Fitting a nanobody to a bacterial sulfur carrier

How can one binder cover a greasy patch while satisfying the charges around it? That is the problem posed by this site on the bacterial molybdopterin synthase sulfur carrier subunit, where phenylalanine, methionine, alanine and proline lie among arginines and acidic residues.

The target sequence is: MRLRLFASLRDAAGIEAVELELPDDITVGEALDQLCALYPALGRWREHIMLARNRRYVTIEDRLADGDEIALFPPVSGG

The starting nanobody is: QVQLQESGGGLVQAGGSLRLSCAVSGSISSINPMDWYRQAPGKQRELVASLYNGVGITYADSVKGRFTITRDNAKNTVYLQMNSLKPEDTAVYYCHAIVFYFDHDPGYDEYWGQGTQVTVSS

Modelled complex:
């Protein structure tokens, strides 16, 4: 599974993309938790990250399928 | 759909200046971020400058103080002002944008321009 980080998330983590081998049938939230464990600088964005699966917005409760790509964007300023 | 059109590349002597433009056309709800990347022959593509409305601007260390990214929201155009150019700035420069959709088909799409050649001679 591929995770892509944009803008200030990319800067904070020091990477633009990462491939993670994750269990089948996990949630977006679980994948994000594993990403934040690898890149702790992302933890402070955890509640505000915009999330998309295959270019469609998702929530932390949505399930992942094999070969999914997850895009992570920071919130707009002032929310 | 959405297209990115780059312009402003060319041949310039070291110490000179160029301004690249990237115009976004098509149906647009929100574009954020808008970025410039570059790729020299035999090298990996690298981020040059990134503009994310409401968050800020990022520059690669190698261009800080010389390059300025700006945006004209009325024209949906991003610019890269390149001053004090060096031979090592020679590369194909690519515009990159994310387009957010919030109404009919909520999500995002990613777009790349065709690239514009910048050649800096000594």
């Amino acid at each position: 599974m591929r995770l892509r980080l944009f803008a200030s998330l990319r800067d904070a983590a020091g990477i633009e993309a990462v491939e993670l081998e994750l269990p089948d049938d996990i949630t977006v939230g679980e994948a994000l938790d594993q990403l934040c464990a690898l890149y702790p600088a992302l933890g402070r964005w955890r509640e505000h990250i915009m999330l998309a699966r295959n270019r469609r917005y998702v929530t932390i409760e949505d399930r992942l399928a094999d070969g999914d790509e997850i895009a992570l964007f920071p919130p707009v300023s002032g929310g | 759909q959405v297209q990115l059109q780059e312009s402003g590349g060319g041949l310039v002597q070291a110490g000179g200046s160029l301004r690249l433009s990237c115009a976004v056309s098509g149906s647009i709800s929100s574009i954020n971020p808008m970025d410039w990347y570059r790729q020299a022959p035999g090298k990996q593509r690298e981020l040059v400058a990134s503009l994310y409305n409401g968050v800020g601007i990022t520059y690669a260390d190698s261009v800080k103080g010389r390059f300025t990214i700006t945006r004209d929201n009325a024209k949906n155009t991003v610019y890269l002002q390149m001053n004090s150019l060096k031979p090592e700035d020679t590369a194909v420069y690519y515009c990159h944008a994310i387009v957010f959709y919030f109404d009919h088909d909520p999500g995002y799409d990613e777009y790349w321009g065709q690239g514009t050649q910048v050649t800096v001679s000594s």

Every structure and every change in binding described here is computed, not measured. Residues are numbered sequentially along each chain, without an antibody numbering scheme, and CDR1, CDR2 and CDR3 are the nanobody's binding loops. Each mutant is made from, and compared with, the best design so far, called the incumbent.

What is the predicted effect of Y101I with D109I on binding? Negative. In the incumbent's CDR3, Tyr101 only grazes target Tyr57, while Asp109 forms a salt bridge with target Arg55. Isoleucine has no charge to offer an arginine, which may explain the loss, but the mutant cannot be placed reliably on the target and neither mutation is tested alone.

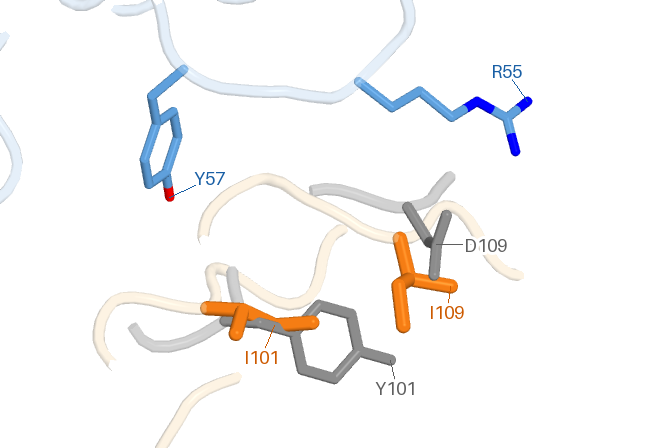
Y101I and D109I near target Arg55 and Tyr57, with old side chains in gray, new ones in orange and target residues in blue. Dashes in these pictures mark polar contacts in a single prediction; the text counts only contacts that most of the models share.

True or false: the mutant with D35Y and D109E is predicted to outperform the incumbent? False, it is expected to underperform. Binder Asp35, in CDR1, pairs with target Arg10, and tyrosine replaces its charge with a bulky neutral ring. Glutamate at 109 could in principle still pair with target Arg55, so D35Y is the likelier culprit, though there is no dependable structure to confirm it.

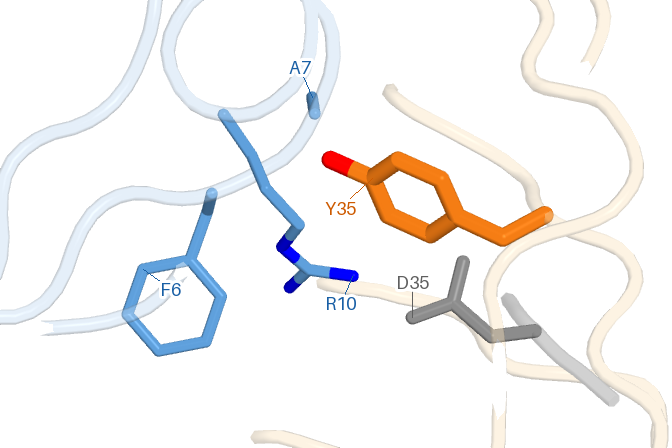
D35Y beside target Phe6, Ala7 and Arg10.

Could you say whether, after D105T, the binder is predicted to attach better? No, about as before. Asp105 in CDR3 makes a salt bridge with target Arg56, which threonine merely brushes. This bridge seems to add little, perhaps because water competes for both charges. The starting design remains the incumbent.

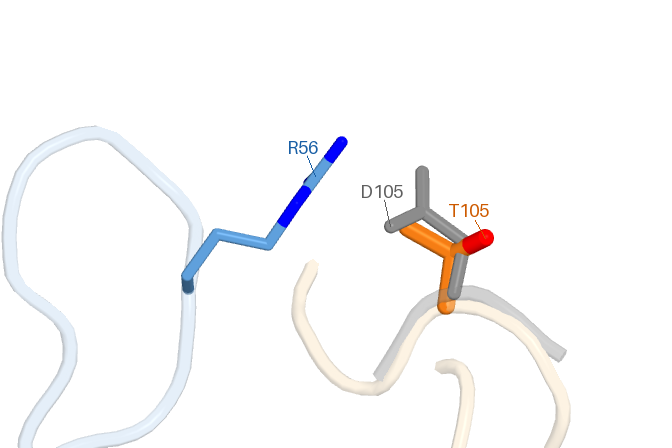
D105T beside target Arg56.

What is your verdict on D35S, I98L, F102L and D105V together: tighter, looser or the same? Looser, by prediction. The mutations remove the acids that pair with target Arg10 and Arg56, and reshape CDR3 where Ile98 meets target Phe6 and Phe73 and binder Phe102 meets target Tyr57. The new contacts are uncertain. Since the charge at 105 appears dispensable, suspicion leans toward the other changes.

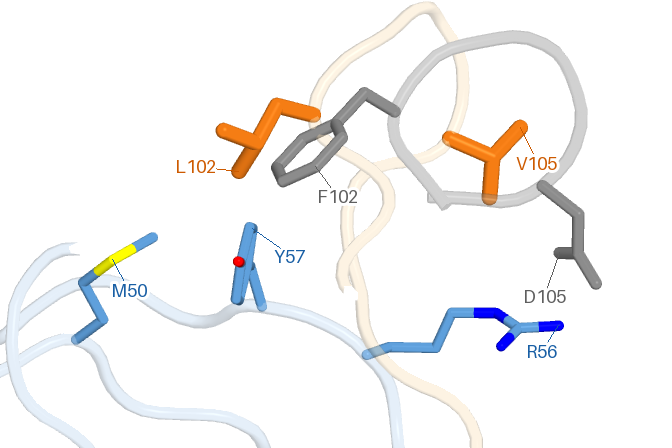
F102L and D105V near target Met50, Arg56 and Tyr57.

In your opinion, does G56D push the predicted affinity up or down? Up. Neither glycine nor aspartate at this CDR2 position holds a steady contact with the target, but nearby binder Asn53 now rests against target Ser77 and hydrogen-bonds to the backbone of target Pro75 and Ser77. Replacing a flexible glycine may settle the loop in a useful shape. G56D is carried forward.

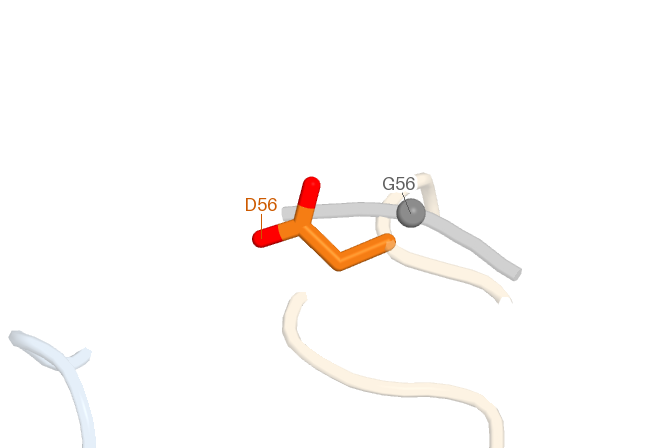
G56D, with no target residue close enough to be drawn.

Can you work out how Y52L with Y108F affects recognition of the target? Predicted recognition suffers greatly. Tyr52 in CDR2 lies against target Ala7 and Pro74 and hydrogen-bonds to that proline's backbone. Tyr108 in CDR3 nestles among target Ala52, Arg55, Ala71 and Phe73. Leucine gives up both ring and hydroxyl, whereas phenylalanine keeps the ring, so Y52L looks the harsher change, although no trustworthy complex emerges.

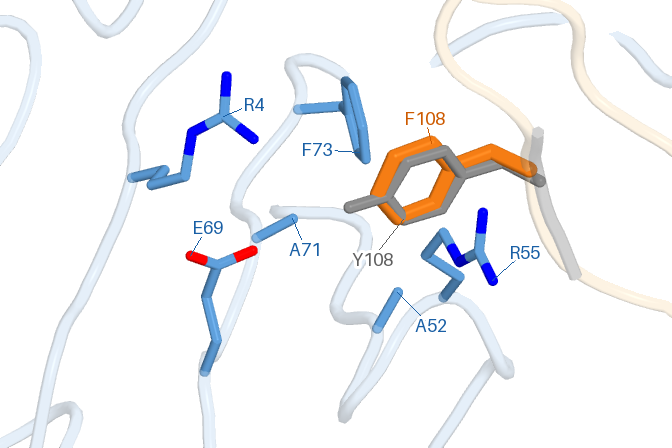
Y108F among target Ala52, Arg55, Ala71 and Phe73.

What effect do P33I and Y52I have on modelled binding? Negative, and strongly so. Pro33 in CDR1 has no lasting target contact, while binder Tyr52 again loses the ring and hydroxyl it presents to target Ala7 and Pro74. Hydrophobic bulk alone may not serve there. However, removing proline could also disturb CDR1, and the mutant's placement is unresolved.

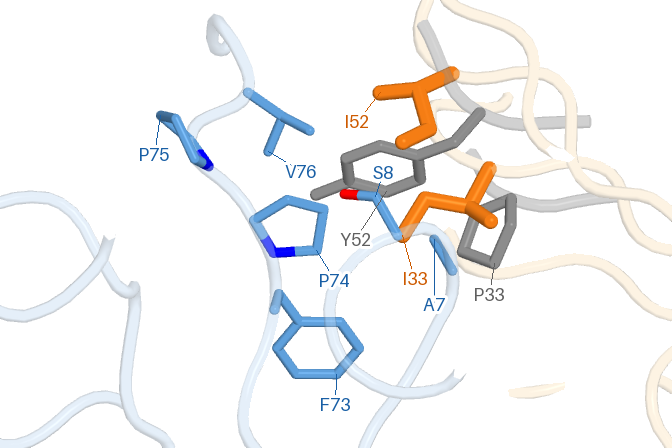
Y52I and P33I near target Ala7, Phe73 and Pro74.

True or false: F102P would beat the incumbent in predicted binding? False, it falls short. Binder Phe102 leans on target Tyr57 and Val76, and proline keeps neither contact. CDR3 also rearranges, with Pro106 taking over backbone hydrogen bonding to target Tyr57 from Tyr101 and Gly107. New packing elsewhere, against target Ser8 and Arg56, apparently does not repay the missing ring.

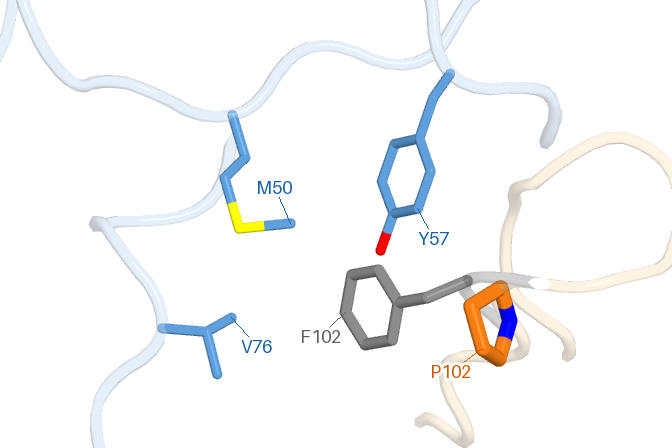
F102P near target Met50, Tyr57 and Val76.

Would you say the binder attaches better after Y52H? No, it is predicted to attach less well. Histidine still sits against target Ala7 and Pro74, and binder Pro33 gains a contact with that alanine, but the hydrogen bond to the target's Pro74 backbone disappears. This single mutation suggests that the reach of tyrosine's hydroxyl matters beyond simply having a ring.

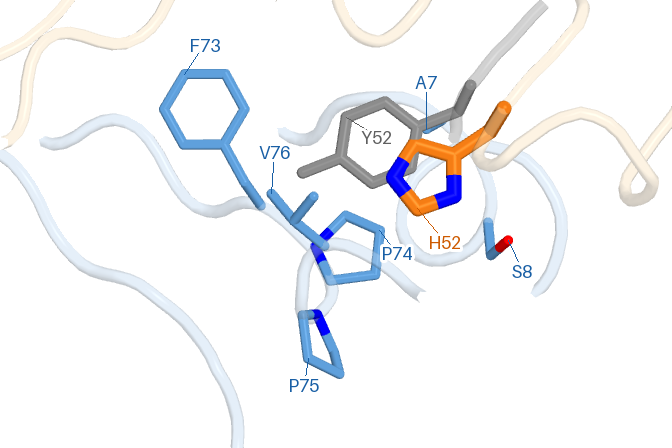
Y52H near target Ala7, Pro74 and Pro75.

Tighter, looser or the same: how do you judge P106V? Much looser, in the prediction. Pro106 in CDR3 rests on target Tyr57, and the valine mutant finds no convincing way to sit on the target. Valine is similarly small and nonpolar, so the missing ingredient may be proline's restraint on the loop backbone.

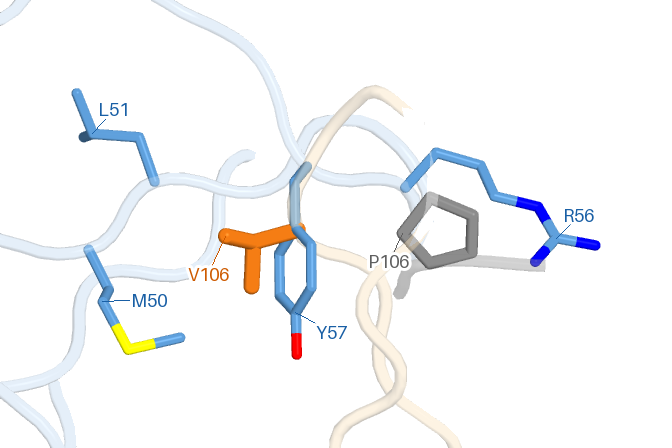
P106V laid onto the earlier design's pose, near target Met50, Leu51, Arg56 and Tyr57.

Which way do you think N53G with Y108F moves the computed affinity? Down, a long way. Glycine removes the side chain with which binder Asn53 engages target Pro75 and Ser77, and may loosen CDR2. Phenylalanine removes only the hydroxyl from the binder's ring beside target Ala71 and Phe73. Without a reliable model of the complex, the two effects cannot be separated.

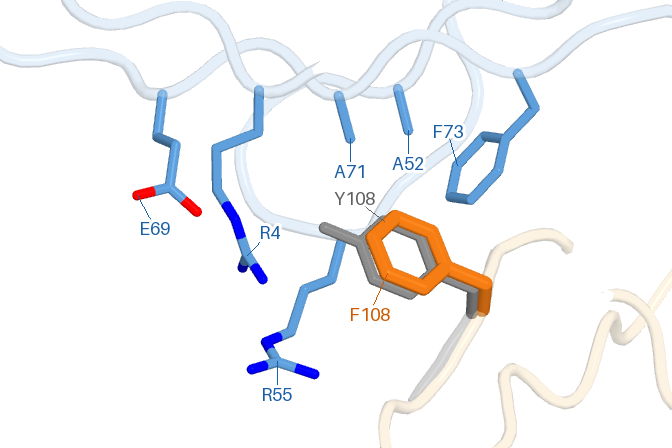
Y108F with target Arg4, Arg55, Glu69 and Phe73 around it.

Could you explain what Y108H does to recognition of the target? Recognition is predicted to suffer badly. Binder Tyr108 fits against target Ala52, Arg55, Ala71 and Phe73, and shares a backbone hydrogen bond with that arginine. Histidine's contacts cannot be established, but a smaller, more polar ring plausibly suits this largely nonpolar surface poorly.

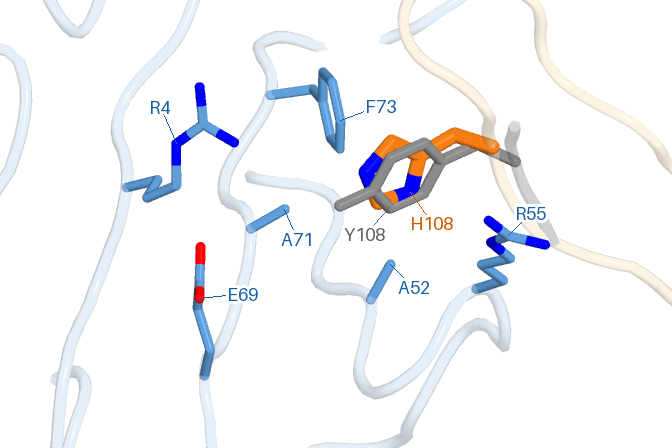
Y108H among target Ala52, Arg55, Ala71 and Phe73.

What verdict describes the predicted effect of F100Q with H104G? Positive. In CDR3, Phe100 contacts target Met50, Tyr57, Phe73 and Val76, and glutamine trades that packing for a hydrogen bond to Tyr57. Binder position 104 has no steady contact before or after. Backbone bonding to target Tyr57 shifts from binder Tyr101 and Gly107 to Pro106, and binder Thr58 meets target Ser8. Those shifts also accompany F102P, so they are unlikely to explain the gain alone. Both mutations join the incumbent.

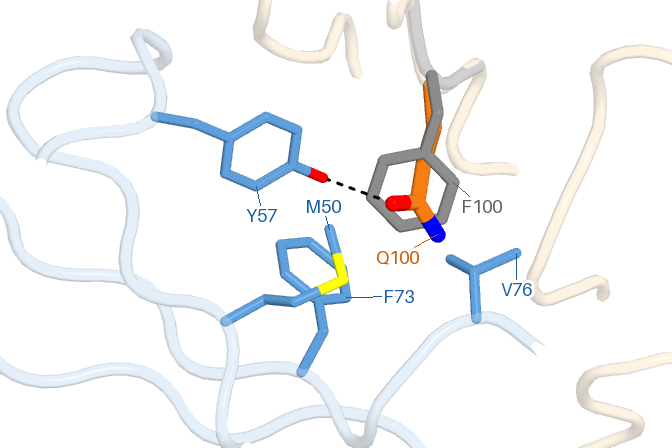
F100Q near target Met50, Tyr57, Phe73 and Val76.

True or false: the mutant with D35L, F102L, G107Y and Y108V would outperform this incumbent? False, it is predicted to do far worse. The binder gives up the acid paired with target Arg10, the ring against target Met50 and Val76, and the ring beside target Ala71 and Phe73. Tyrosine also adds bulk where binder Gly107 just skims target Arg55, Arg56 and Tyr57. Any of these could hurt, and the modelled complex is too uncertain to say which.

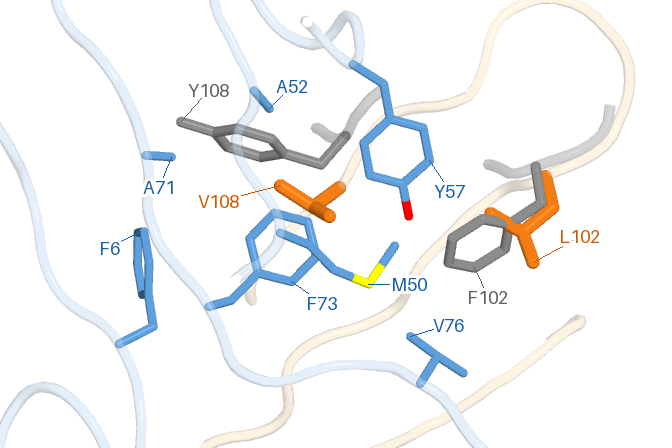
Y108V and F102L near target Met50, Ala71, Phe73 and Val76.

Can you tell whether the binder attaches better after H96V with Q100F? No, it is expected to attach far less well. Valine loses the contact that His96, at the base of CDR3, makes with target Phe6. Phenylalanine at 100 regains its old packing but gives up the hydrogen bond to target Tyr57, and binder Thr58 leaves target Ser8. Either mutation could be responsible, but restored hydrophobic contact evidently guarantees nothing.

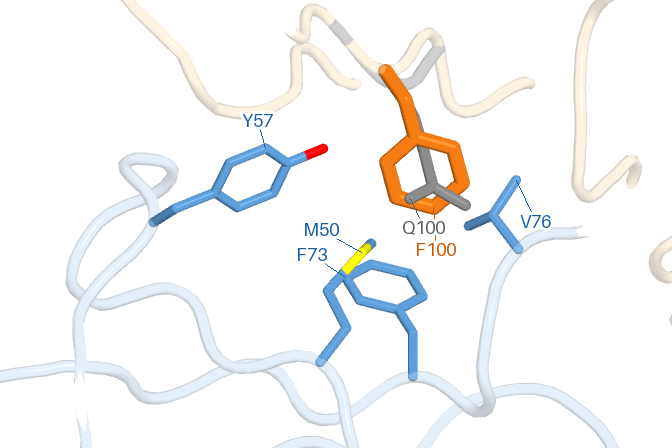
Q100F near target Met50, Tyr57, Phe73 and Val76.

How would you call I28L, M34A, Q100L and F102L together: tighter, looser or the same? Far looser, as computed. In CDR3, Leu100 touches target Phe73 instead of hydrogen-bonding to target Tyr57, and Leu102 meets that tyrosine instead of target Met50 and Val76. Positions 28 and 34 in CDR1 have no lasting target contact before or after, though shrinking methionine to alanine could weaken the nanobody's own core. The blame cannot be pinned on one mutation.

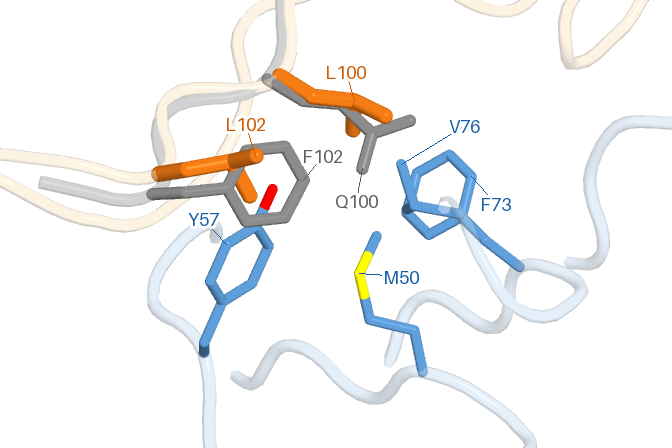
Q100L and F102L near target Met50, Tyr57, Phe73 and Val76.

Do you expect P33L, M34V, V99R and Y108F to push the predicted affinity up or down? Up. Where binder Pro33 touches target Phe73, leucine lies against target Phe6 and Ala7, a plausible match for a larger nonpolar side chain. Binder positions 34 and 99 still have no steady target contact, while binder Asn53 loses its bond to target Pro75 and binder Ile98 leaves target Phe6. Phe108 in CDR3 keeps all of tyrosine's contacts, so the hydroxyl looks dispensable here, which hints that Y52L and N53G drive the earlier losses involving Y108F. No single mutation can be credited, and all four are carried forward.

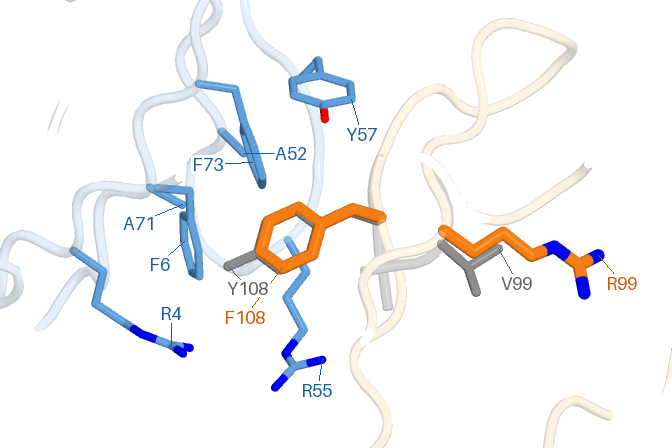
Y108F and V99R near target Ala52, Arg55, Tyr57, Ala71 and Phe73.

What do you suppose Y52E with E110L does to recognition of the target? Modelled recognition suffers severely. Glutamate puts a charge where binder Tyr52 covers the nonpolar target residues Ala7 and Pro74, and leucine cannot make the salt bridges from binder Glu110 to target Arg4 and Arg55. Both look like chemical mismatches, though the mutant settles into no clear position on the target.

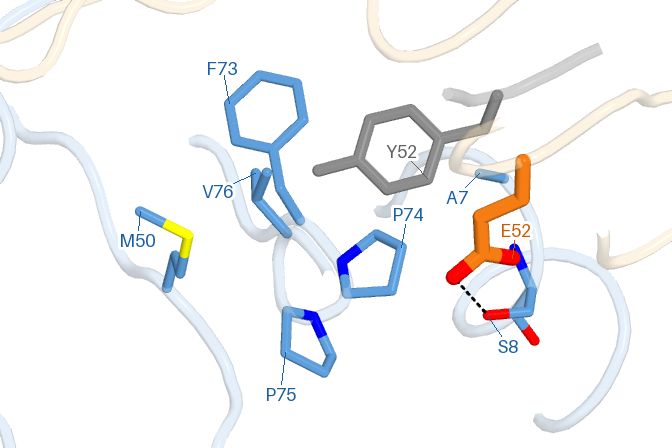
Y52E near target Ala7, Phe73, Pro74 and Pro75.

How does Q100R affect predicted binding? Negatively, and by a large margin. Arginine keeps a hydrogen bond to target Tyr57 and adds a contact with target Met50. However, binder Phe102 loses its hold on target Met50 and Val76, and binder Pro106 no longer rests on target Tyr57. The longer, charged side chain seems to gain its place by displacing its neighbours.

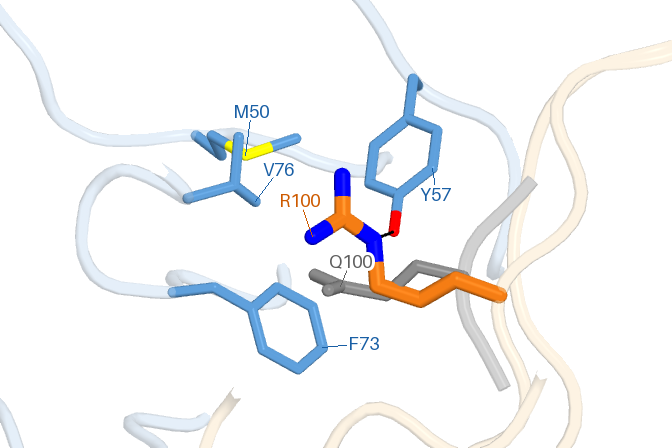
Q100R near target Met50, Tyr57, Phe73 and Val76.

The best design overall carries P33L, M34V, G56D, V99R, F100Q, H104G and Y108F. It is predicted to bind far better than the starting nanobody, with moderate confidence in the modelled interface.

Its sequence is: QVQLQESGGGLVQAGGSLRLSCAVSGSISSINLVDWYRQAPGKQRELVASLYNGVDITYADSVKGRFTITRDNAKNTVYLQMNSLKPEDTAVYYCHAIRQYFDGDPGFDEYWGQGTQVTVSS

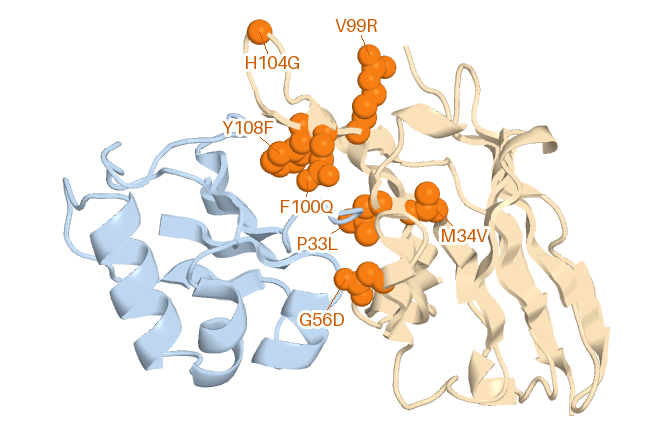
The whole final complex, with the target in pale blue, the binder in pale orange and the side chains that differ from the start as orange spheres.

So what does this target want from a binder? On its nonpolar surface, the predictions favor well-placed rings. These are a tyrosine at binder position 52 that both covers target Pro74 and bonds to its backbone, phenylalanine or tyrosine at 108 against target Ala52, Ala71 and Phe73, and phenylalanine at 102 against target Met50, Tyr57 and Val76. Binder Leu33 and Ile98 complete the cover over target Phe6, Ala7 and Phe73. Beside target Tyr57, the predictions favor proline at binder position 106 and glutamine at 100, although glutamine's gain comes together with Gly104. In CDR2 they favor aspartate over glycine at 56, which in the final model hydrogen-bonds to target Ser8, and they suggest keeping Asn53.

Around that surface, the favored designs answer arginines with acids. Binder Asp35 pairs with target Arg10, supported by binder Tyr37, Leu47 and Ser50, and binder Glu110 pairs with target Arg4 and Arg55. The evidence for these acids comes only from combined mutations, and the one at 105 appears optional. The predictions argue against smaller or charged replacements for binder Tyr52, histidine at 108, proline at 102, valine at 106 and arginine at 100, and against assuming that more hydrophobic contact must mean better binding.